Designing a nanobody against a Mycolicibacterium AraC/XylS-type domain

How does a binder grip a helical surface where hydrophobic side chains sit right beside acidic and basic ones? It has to cover the greasy patches while leaving each nearby charge with a partner or with access to water. That is the problem posed by our target, an HTH araC/xylS-type domain-containing protein from Mycolicibacterium. Every structure here is modeled, and every verdict on binding is a prediction drawn from that model, not a measurement.

Here is the target: MNSLLHLQPSNYHGDFVRPSERATLRVVRDAIEYIDAHLAEPLTMKTIANNIHMSIRSIQQGFRTQLGVTPIAYVRERRLVRVHDELADALPSDGAKVTAIATRWGFAHLGSFAAEYRKRWGESPSETLRR

And here is the starting nanobody: QVQLVESGGGLVQAGGSLKVSCAASGRTKFINIMAWFRQAPGKEREFVSGITSDGNTEYADSVKGRFTISRDNTKNTVSLQMDSLKPEDTAVYYCAASYLPARTLSIVELYYYWGQGTQVTVSS

Structure prediction before any mutation:
């Protein structure tokens, strides 16, 4: 549902929406769509910018204005959400492992991942998996 | 991991009022942003209104002054009071939620979880 809802220009058309506001919104939406589709892959500002054909500066400014976070902080948050949802949805018969799930979603340093996970969710990844 | 269920849709005459509600269940502790989107026949889904866990709100220009969003974090519900309804407000109204904080709530790609929708019909 998330990425497929972007089928036409903003519903701001015909009102007093300025072209620069629409362009900024487009940059952020394109970046979000790309990031969400490639969360399990290496993501850098250069990778994102090249693939959506926008400058790094415009992406950074758009994220600051529209989301209040940096693009890389957005990537990290989305990855934490993906890991959390996968751990919470895991069935006992799946044989799920925290390390495999975290690595799949791009966390290279598992000790720092575990600390960041606990800070975000208030429990360890293992605690989420066992629930 | 979050389920959203809308209620309160129905048929109302132009100029009337209606309140739709959305109840969240499951792992709701970390929901930050919640919103209403709507989709009329033959049209694309569009943002109506959103609200953060801190109570910051956003409204589409087409509904400002007529619609009021509110949220009960204790019950994990969000409601949309719709006044001065017009035939153009006829649509399926969808509840949406995400764990993300955001300043602009109208970005549809931010929302991870979606309800099944509730029909609102405004007769002229």

Numbering is sequential along each chain and follows no antibody scheme. The binder's CDR3 does most of the touching, running from target W121 past Y74 to Q66, L67 and R29. CDR1 reaches target H84, W121 and E123. Mutations are always in the binder, and each design is built on and compared with the best so far, which we call the template.

Design 1. We begin with F30Y/R103M/Y111W. F30 rests on target W121, R103 hydrogen-bonds to the target backbone at R64 and Q66, and Y111 has no steady partner. The combination is predicted to be strongly deleterious. The model cannot place the binder with confidence, so we cannot say which mutation is responsible.

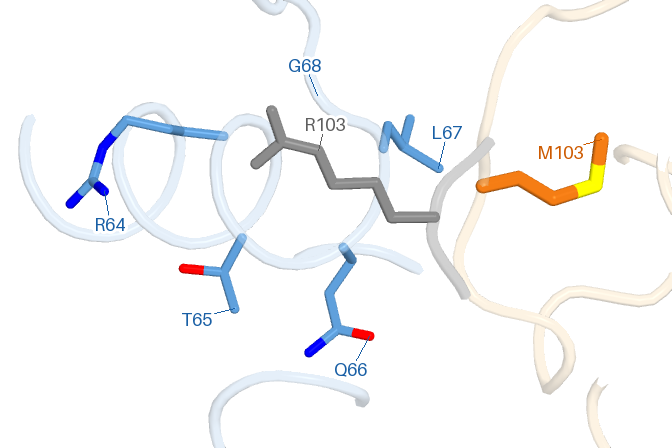
R103M, laid onto the template's pose near target R64, Q66 and G68, with the old side chain gray, the new one orange and target residues blue. In every panel, a dashed line is a polar contact in that particular model; the text goes by what most predictions agree on, which may be fewer bonds.

Design 2. In R103W/T104L/Y113N, the first two positions contact target Q66, and Y113 hydrogen-bonds to target D85. This is a much poorer predicted binder, with no reliable placement. Putting hydrophobic groups where polar ones met the target backbone is a plausible cause.

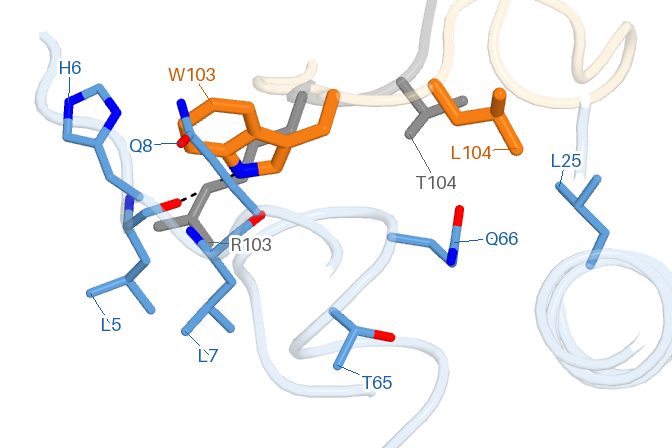
R103W and T104L, with target L25, T65 and Q66.

Design 3. Now take R27N/Y99D/R103N. R27 forms a salt bridge with target E123, Y99 lies against target V81 and W121, and R103 follows the target backbone. These mutations are predicted to weaken binding greatly. The complex is too uncertain to read, though aspartate seems ill suited to the hydrophobic patch that tyrosine covers.

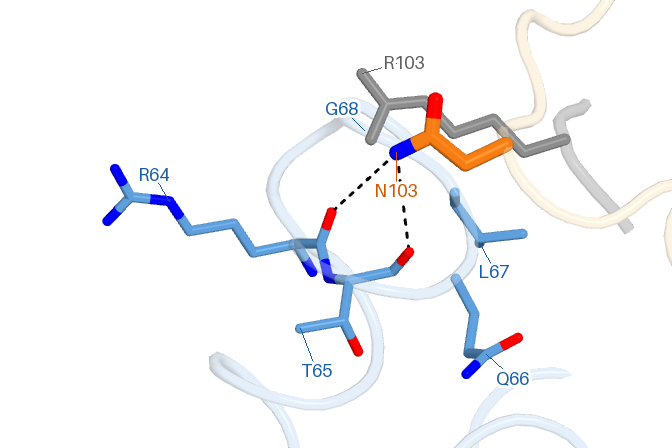
R103N beside target residues R64 through G68.

Design 4. R103S alone changes the arginine that bonds to the backbone of target R64 and Q66 and lies across L67 and G68. It is predicted to be deleterious. Serine bonds to the target Q66 backbone but loses the other contacts, while binder Q1 gains a backbone bond to target D85. Arginine's reach probably matters here.

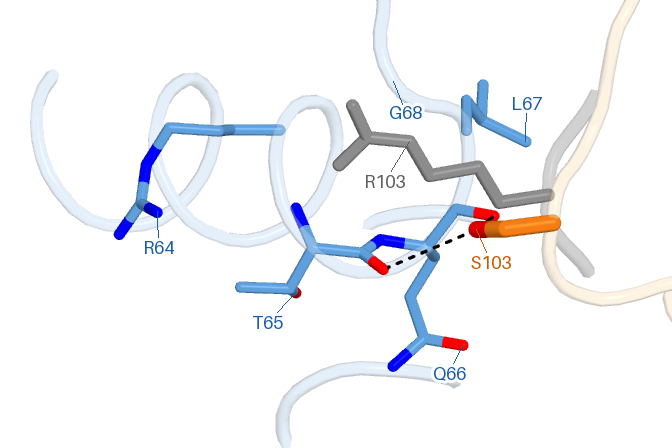
R103S, with target R64, Q66, L67 and G68.

Design 5. Next comes F30V/E58M/E109Y. F30 touches target W121, E58 in CDR2 makes no lasting contact, and E109 lies against target R29 and I32, pairing with the arginine's charge. Predicted binding is far weaker, and no dependable structure emerges. Losing the salt bridge may contribute.

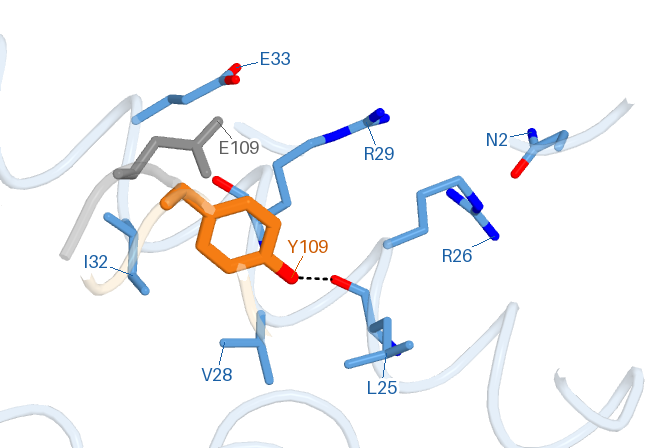
E109Y near target R29, I32 and E33.

Design 6. A102D/T104S/Y112F stays within CDR3. A102 grazes target Q66 and L67, T104 hydrogen-bonds to target Q66, and Y112 to target R78. The set is predicted to be highly deleterious, and the binder's position is unresolved. Phenylalanine lacks the bonding hydroxyl and aspartate brings charge near a leucine, so either could be costly.

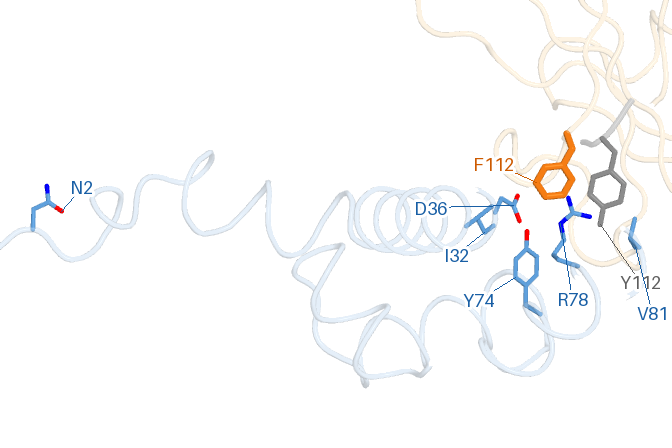
Y112F, with target Y74, R78 and V81.

Design 7. Consider L100K/T104L/Y111S. L100 sits against target Y74 and E77, T104 holds target Q66, and Y111 has no regular contact. We get a far poorer predicted binder, without a trustworthy model of the complex. Lysine might look attractive beside target E77, but any such benefit fails to carry this combination.

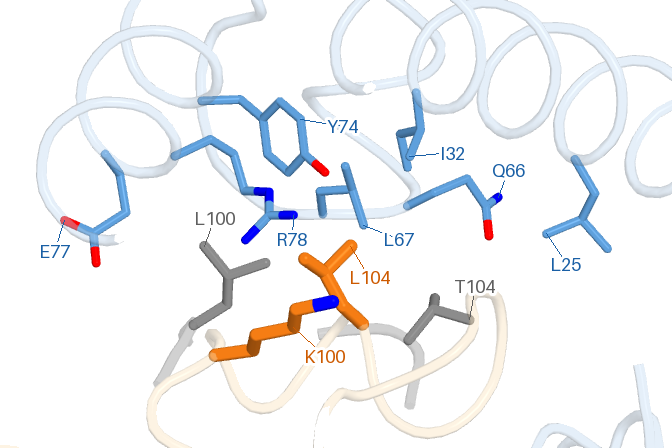
L100K and T104L, with target Q66, Y74 and E77.

Design 8. Here E109Y comes by itself, replacing the glutamate that pairs with target R29. It is predicted to weaken binding. Tyrosine lies against target R29, I32 and E33, but the binder shifts and its Y112 loses the hydrogen bond to target R78. Extra packing apparently does not replace the charge pair.

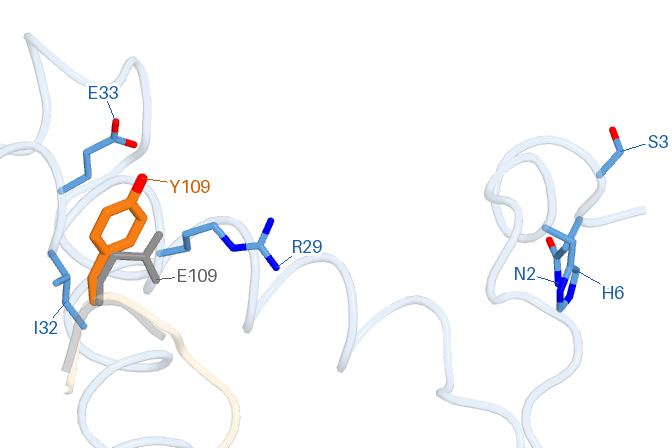
E109Y beside target R29, I32 and E33.

Design 9. F30D/A102I/R103N alters the contact with target W121, the light touch on target Q66 and L67, and the bond to the target R64 backbone. It is predicted to be very deleterious. There is no secure structure to inspect, but shortening residue 103 may hurt as it does with serine.

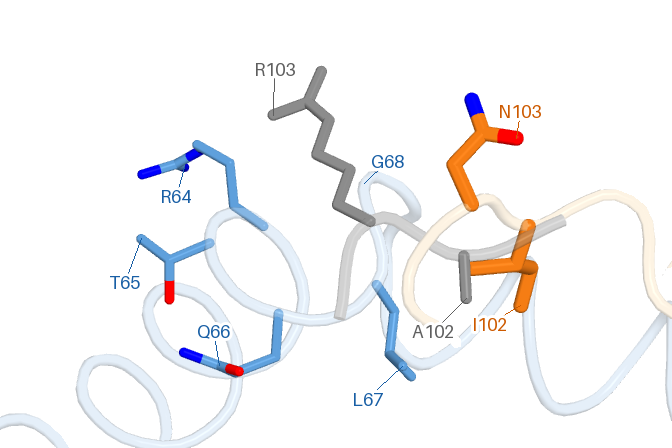
R103N and A102I along target R64 through G68.

Design 10. L110V trims a CDR3 leucine that rests on target L67. The mutation is predicted to be beneficial. Valine only brushes target I32 and L67, binder Q1 gains a backbone bond to target D85, and binder Y112 loses its bond to target R78. These contacts do not readily explain the gain, though a smaller residue may let the loop settle. This design becomes the template.

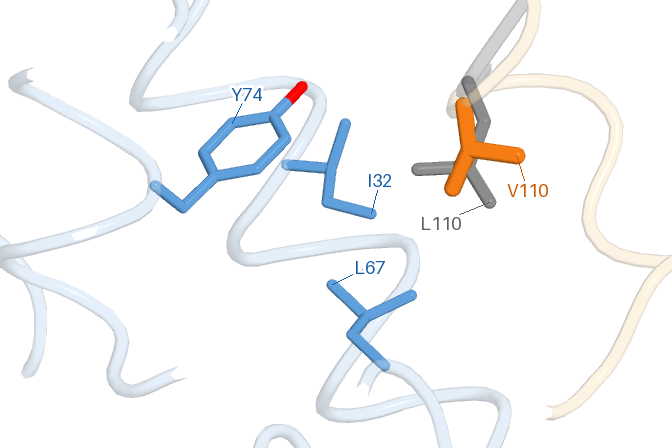
L110V, with target I32, L67 and Y74.

Design 11. To that we add E58Q/S106A/Y112R. Only Y112 has steady contacts, lying against target R78 and V81. The result is a better predicted binder. R112 makes a salt bridge with target D85, despite sitting near target R82. Binder L100 gains contact with target R78, binder E109 leaves the like-charged target E33, and binder Q1 loses its bond to target D89. The new charge pair is a likely contributor, but it is never isolated. All three mutations enter the template.

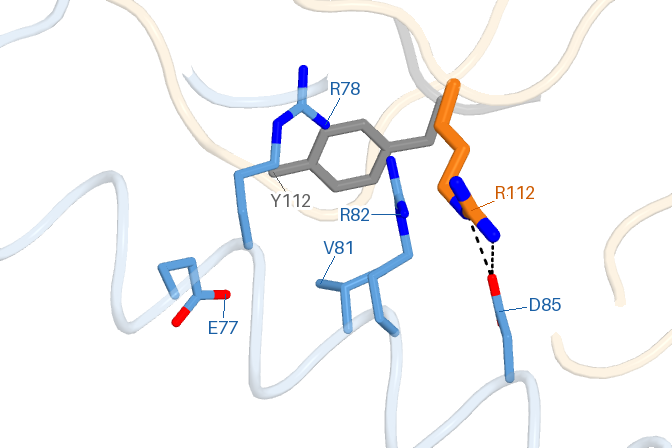
Y112R among target R78, V81, R82 and D85.

Design 12. F30A/I107T/E109F replaces residues that touch target W121, L25 and R29, respectively. It is predicted to weaken binding sharply. A30 still meets target W121, T107 bonds to target Q66, and F109 covers target L25, V28, R29 and I32. The binder shifts, and its R27 trades target H84 and E123 for D89. As in design 8, an aromatic residue at 109 accompanies a displaced binder, suggesting that glutamate helps set the alignment.

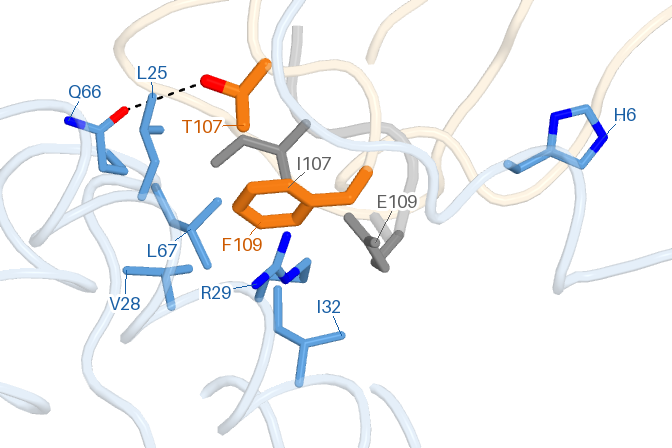
E109F and I107T, with target L25, R29, I32 and Q66.

Design 13. With R27S/R103L/E109W, we change the partners of target E123, the R64 backbone and R29. This is a much poorer predicted binder, and the model finds no convincing arrangement. Removing charged anchors from across the interface probably leaves too little to orient it.

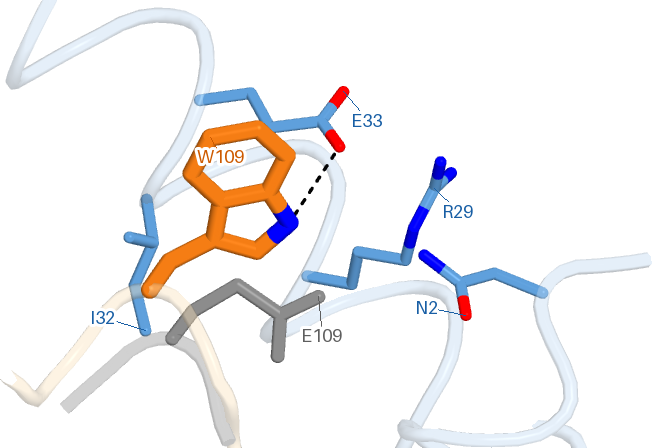
E109W near target R29, I32 and E33.

Design 14. A102P puts proline where alanine skims target Q66 and L67. It is predicted to be strongly deleterious. Proline makes fuller contact with target L67, but binder T104 loses a hydrogen bond to target Q66. The rigid ring may distort this stretch of CDR3.

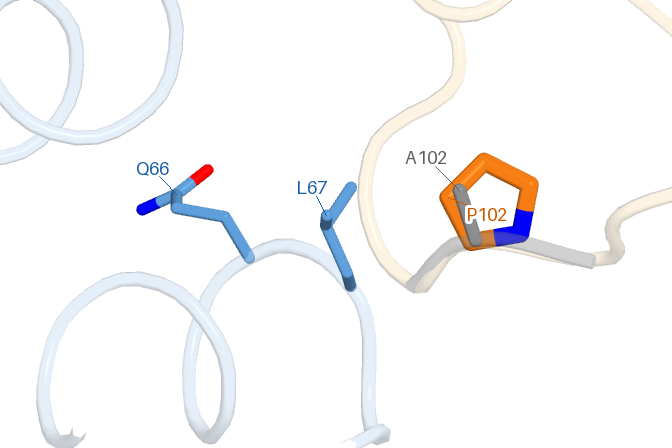
A102P beside target Q66 and L67.

Design 15. Now we try F30L/T104N/A106S. F30 lies on target W121, T104 bonds to target Q66, and A106 has no steady partner. Together the mutations are predicted to strengthen binding. Leucine and asparagine keep their predecessors' contacts, and the restored S106 just reaches target N11. So little changes that the contacts leave the gain unexplained, and no single mutation gets the credit. We carry all three into the template.

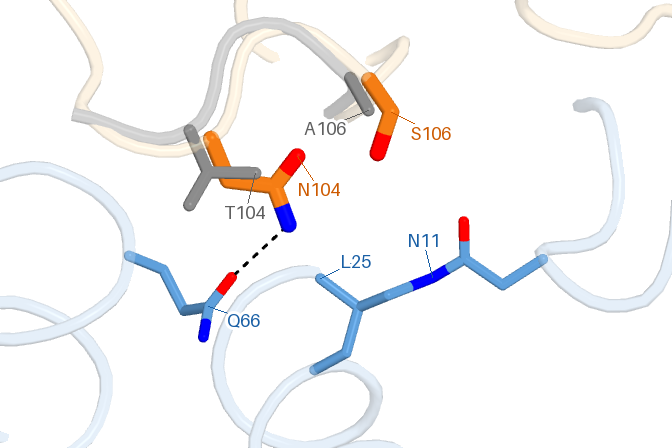
T104N and A106S, with target N11, L25 and Q66.

Design 16. In N104G/E109I/V110Q, the old residues bond to target Q66, pair with target R29 and make a backbone bond with target R78, respectively. Predicted binding falls steeply, and the binder has no well-defined position. A lost salt bridge and a floppier loop are both possible reasons.

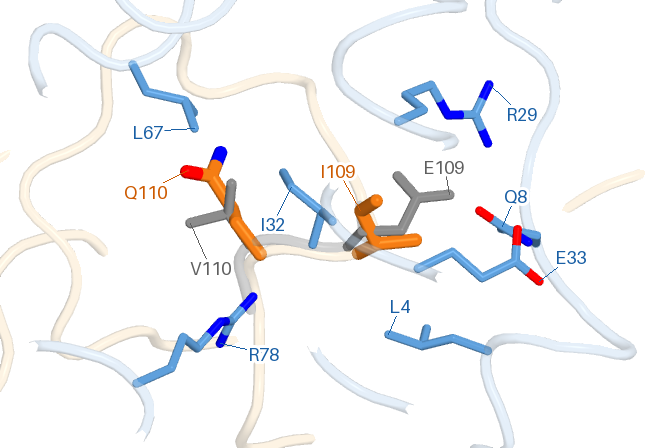
E109I and V110Q, laid onto the template's pose near target R29, I32, L67 and R78.

Design 17. Y111D changes only a tyrosine that has no consistent contact with the target. It is predicted to be highly deleterious. Aspartate gains a salt bridge with target R78, but binder E109 loses its backbone bond to that residue and its packing against target R29 and I32. Tyrosine may support the loop's shape, or the new pair may pull the loop out of place.

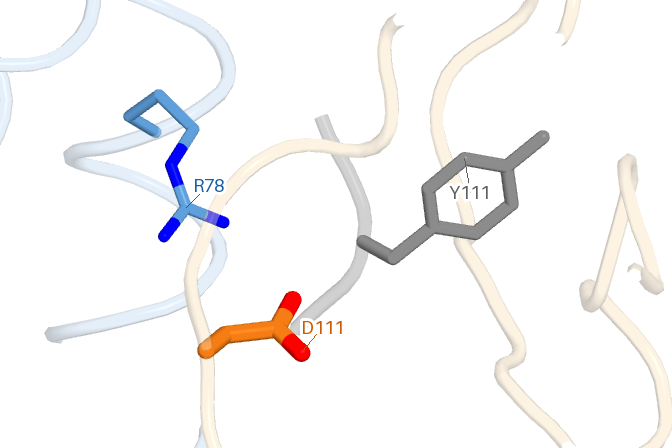
Y111D and target R78, with the old binder laid onto the new pose.

Design 18. V110Y enlarges the valine that makes a backbone bond with target R78. The design is a far poorer predicted binder. Tyrosine presses against target I32, L67 and Y74, but the binder moves: its Y99 loses the bond to target R120, and its L100 and E109 lose contacts with target R78. Since valine also does better than leucine, space here is probably limited.

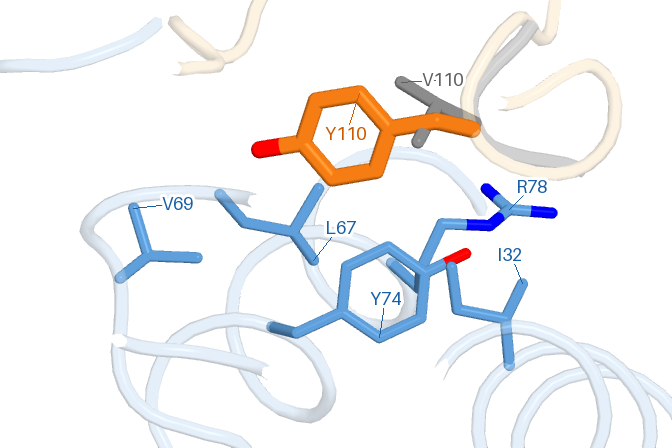
V110Y among target I32, L67, Y74 and R78.

The best overall is design 15, a far better predicted binder than the start, with a confidently modeled interface. It carries F30L/E58Q/T104N/L110V/Y112R, position 106 having returned to serine.

Its sequence is: QVQLVESGGGLVQAGGSLKVSCAASGRTKLINIMAWFRQAPGKEREFVSGITSDGNTQYADSVKGRFTISRDNTKNTVSLQMDSLKPEDTAVYYCAASYLPARNLSIVEVYRYWGQGTQVTVSS

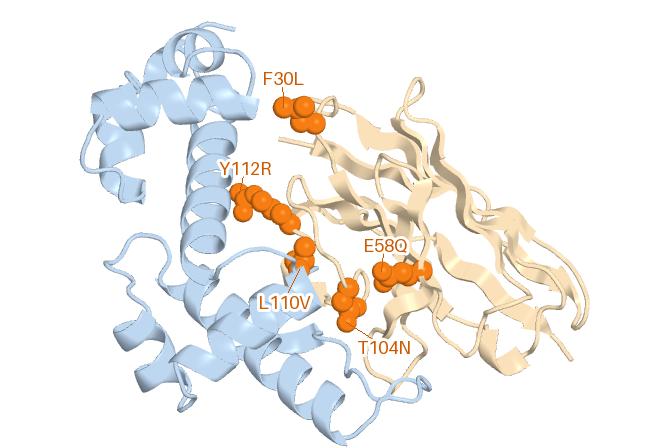
The whole final complex, with the target pale blue, the binder pale orange and side chains that differ from the start as orange spheres.

So what does this target want from a binder? The predictions favor a CDR3 that matches the target's polar groups and fits without crowding. The clearest evidence comes from single mutations, which favor arginine at 103 to reach the target backbone around R64, glutamate at 109 to pair with target R29, and a small hydrophobic valine at 110. They also favor alanine over proline at 102 and tyrosine over aspartate at 111.

The other preferences rest on grouped mutations and modeled contacts, so they are less certain. The favored design puts polar side chains opposite polar ones, with R112 and Y113 facing target D85, N104 facing target Q66, and R27 facing target H84 and E123. For hydrophobic cover, it puts L30 and Y99 on target W121, L100 on target Y74, and I107 on target L25.

The predictions disfavor shortening residue 103, trading the charge at 109 for hydrophobic bulk, and enlarging residue 110. Several poorer designs gain a contact at the mutated position while losing others nearby, so judge each new contact by what happens to the rest of the loop.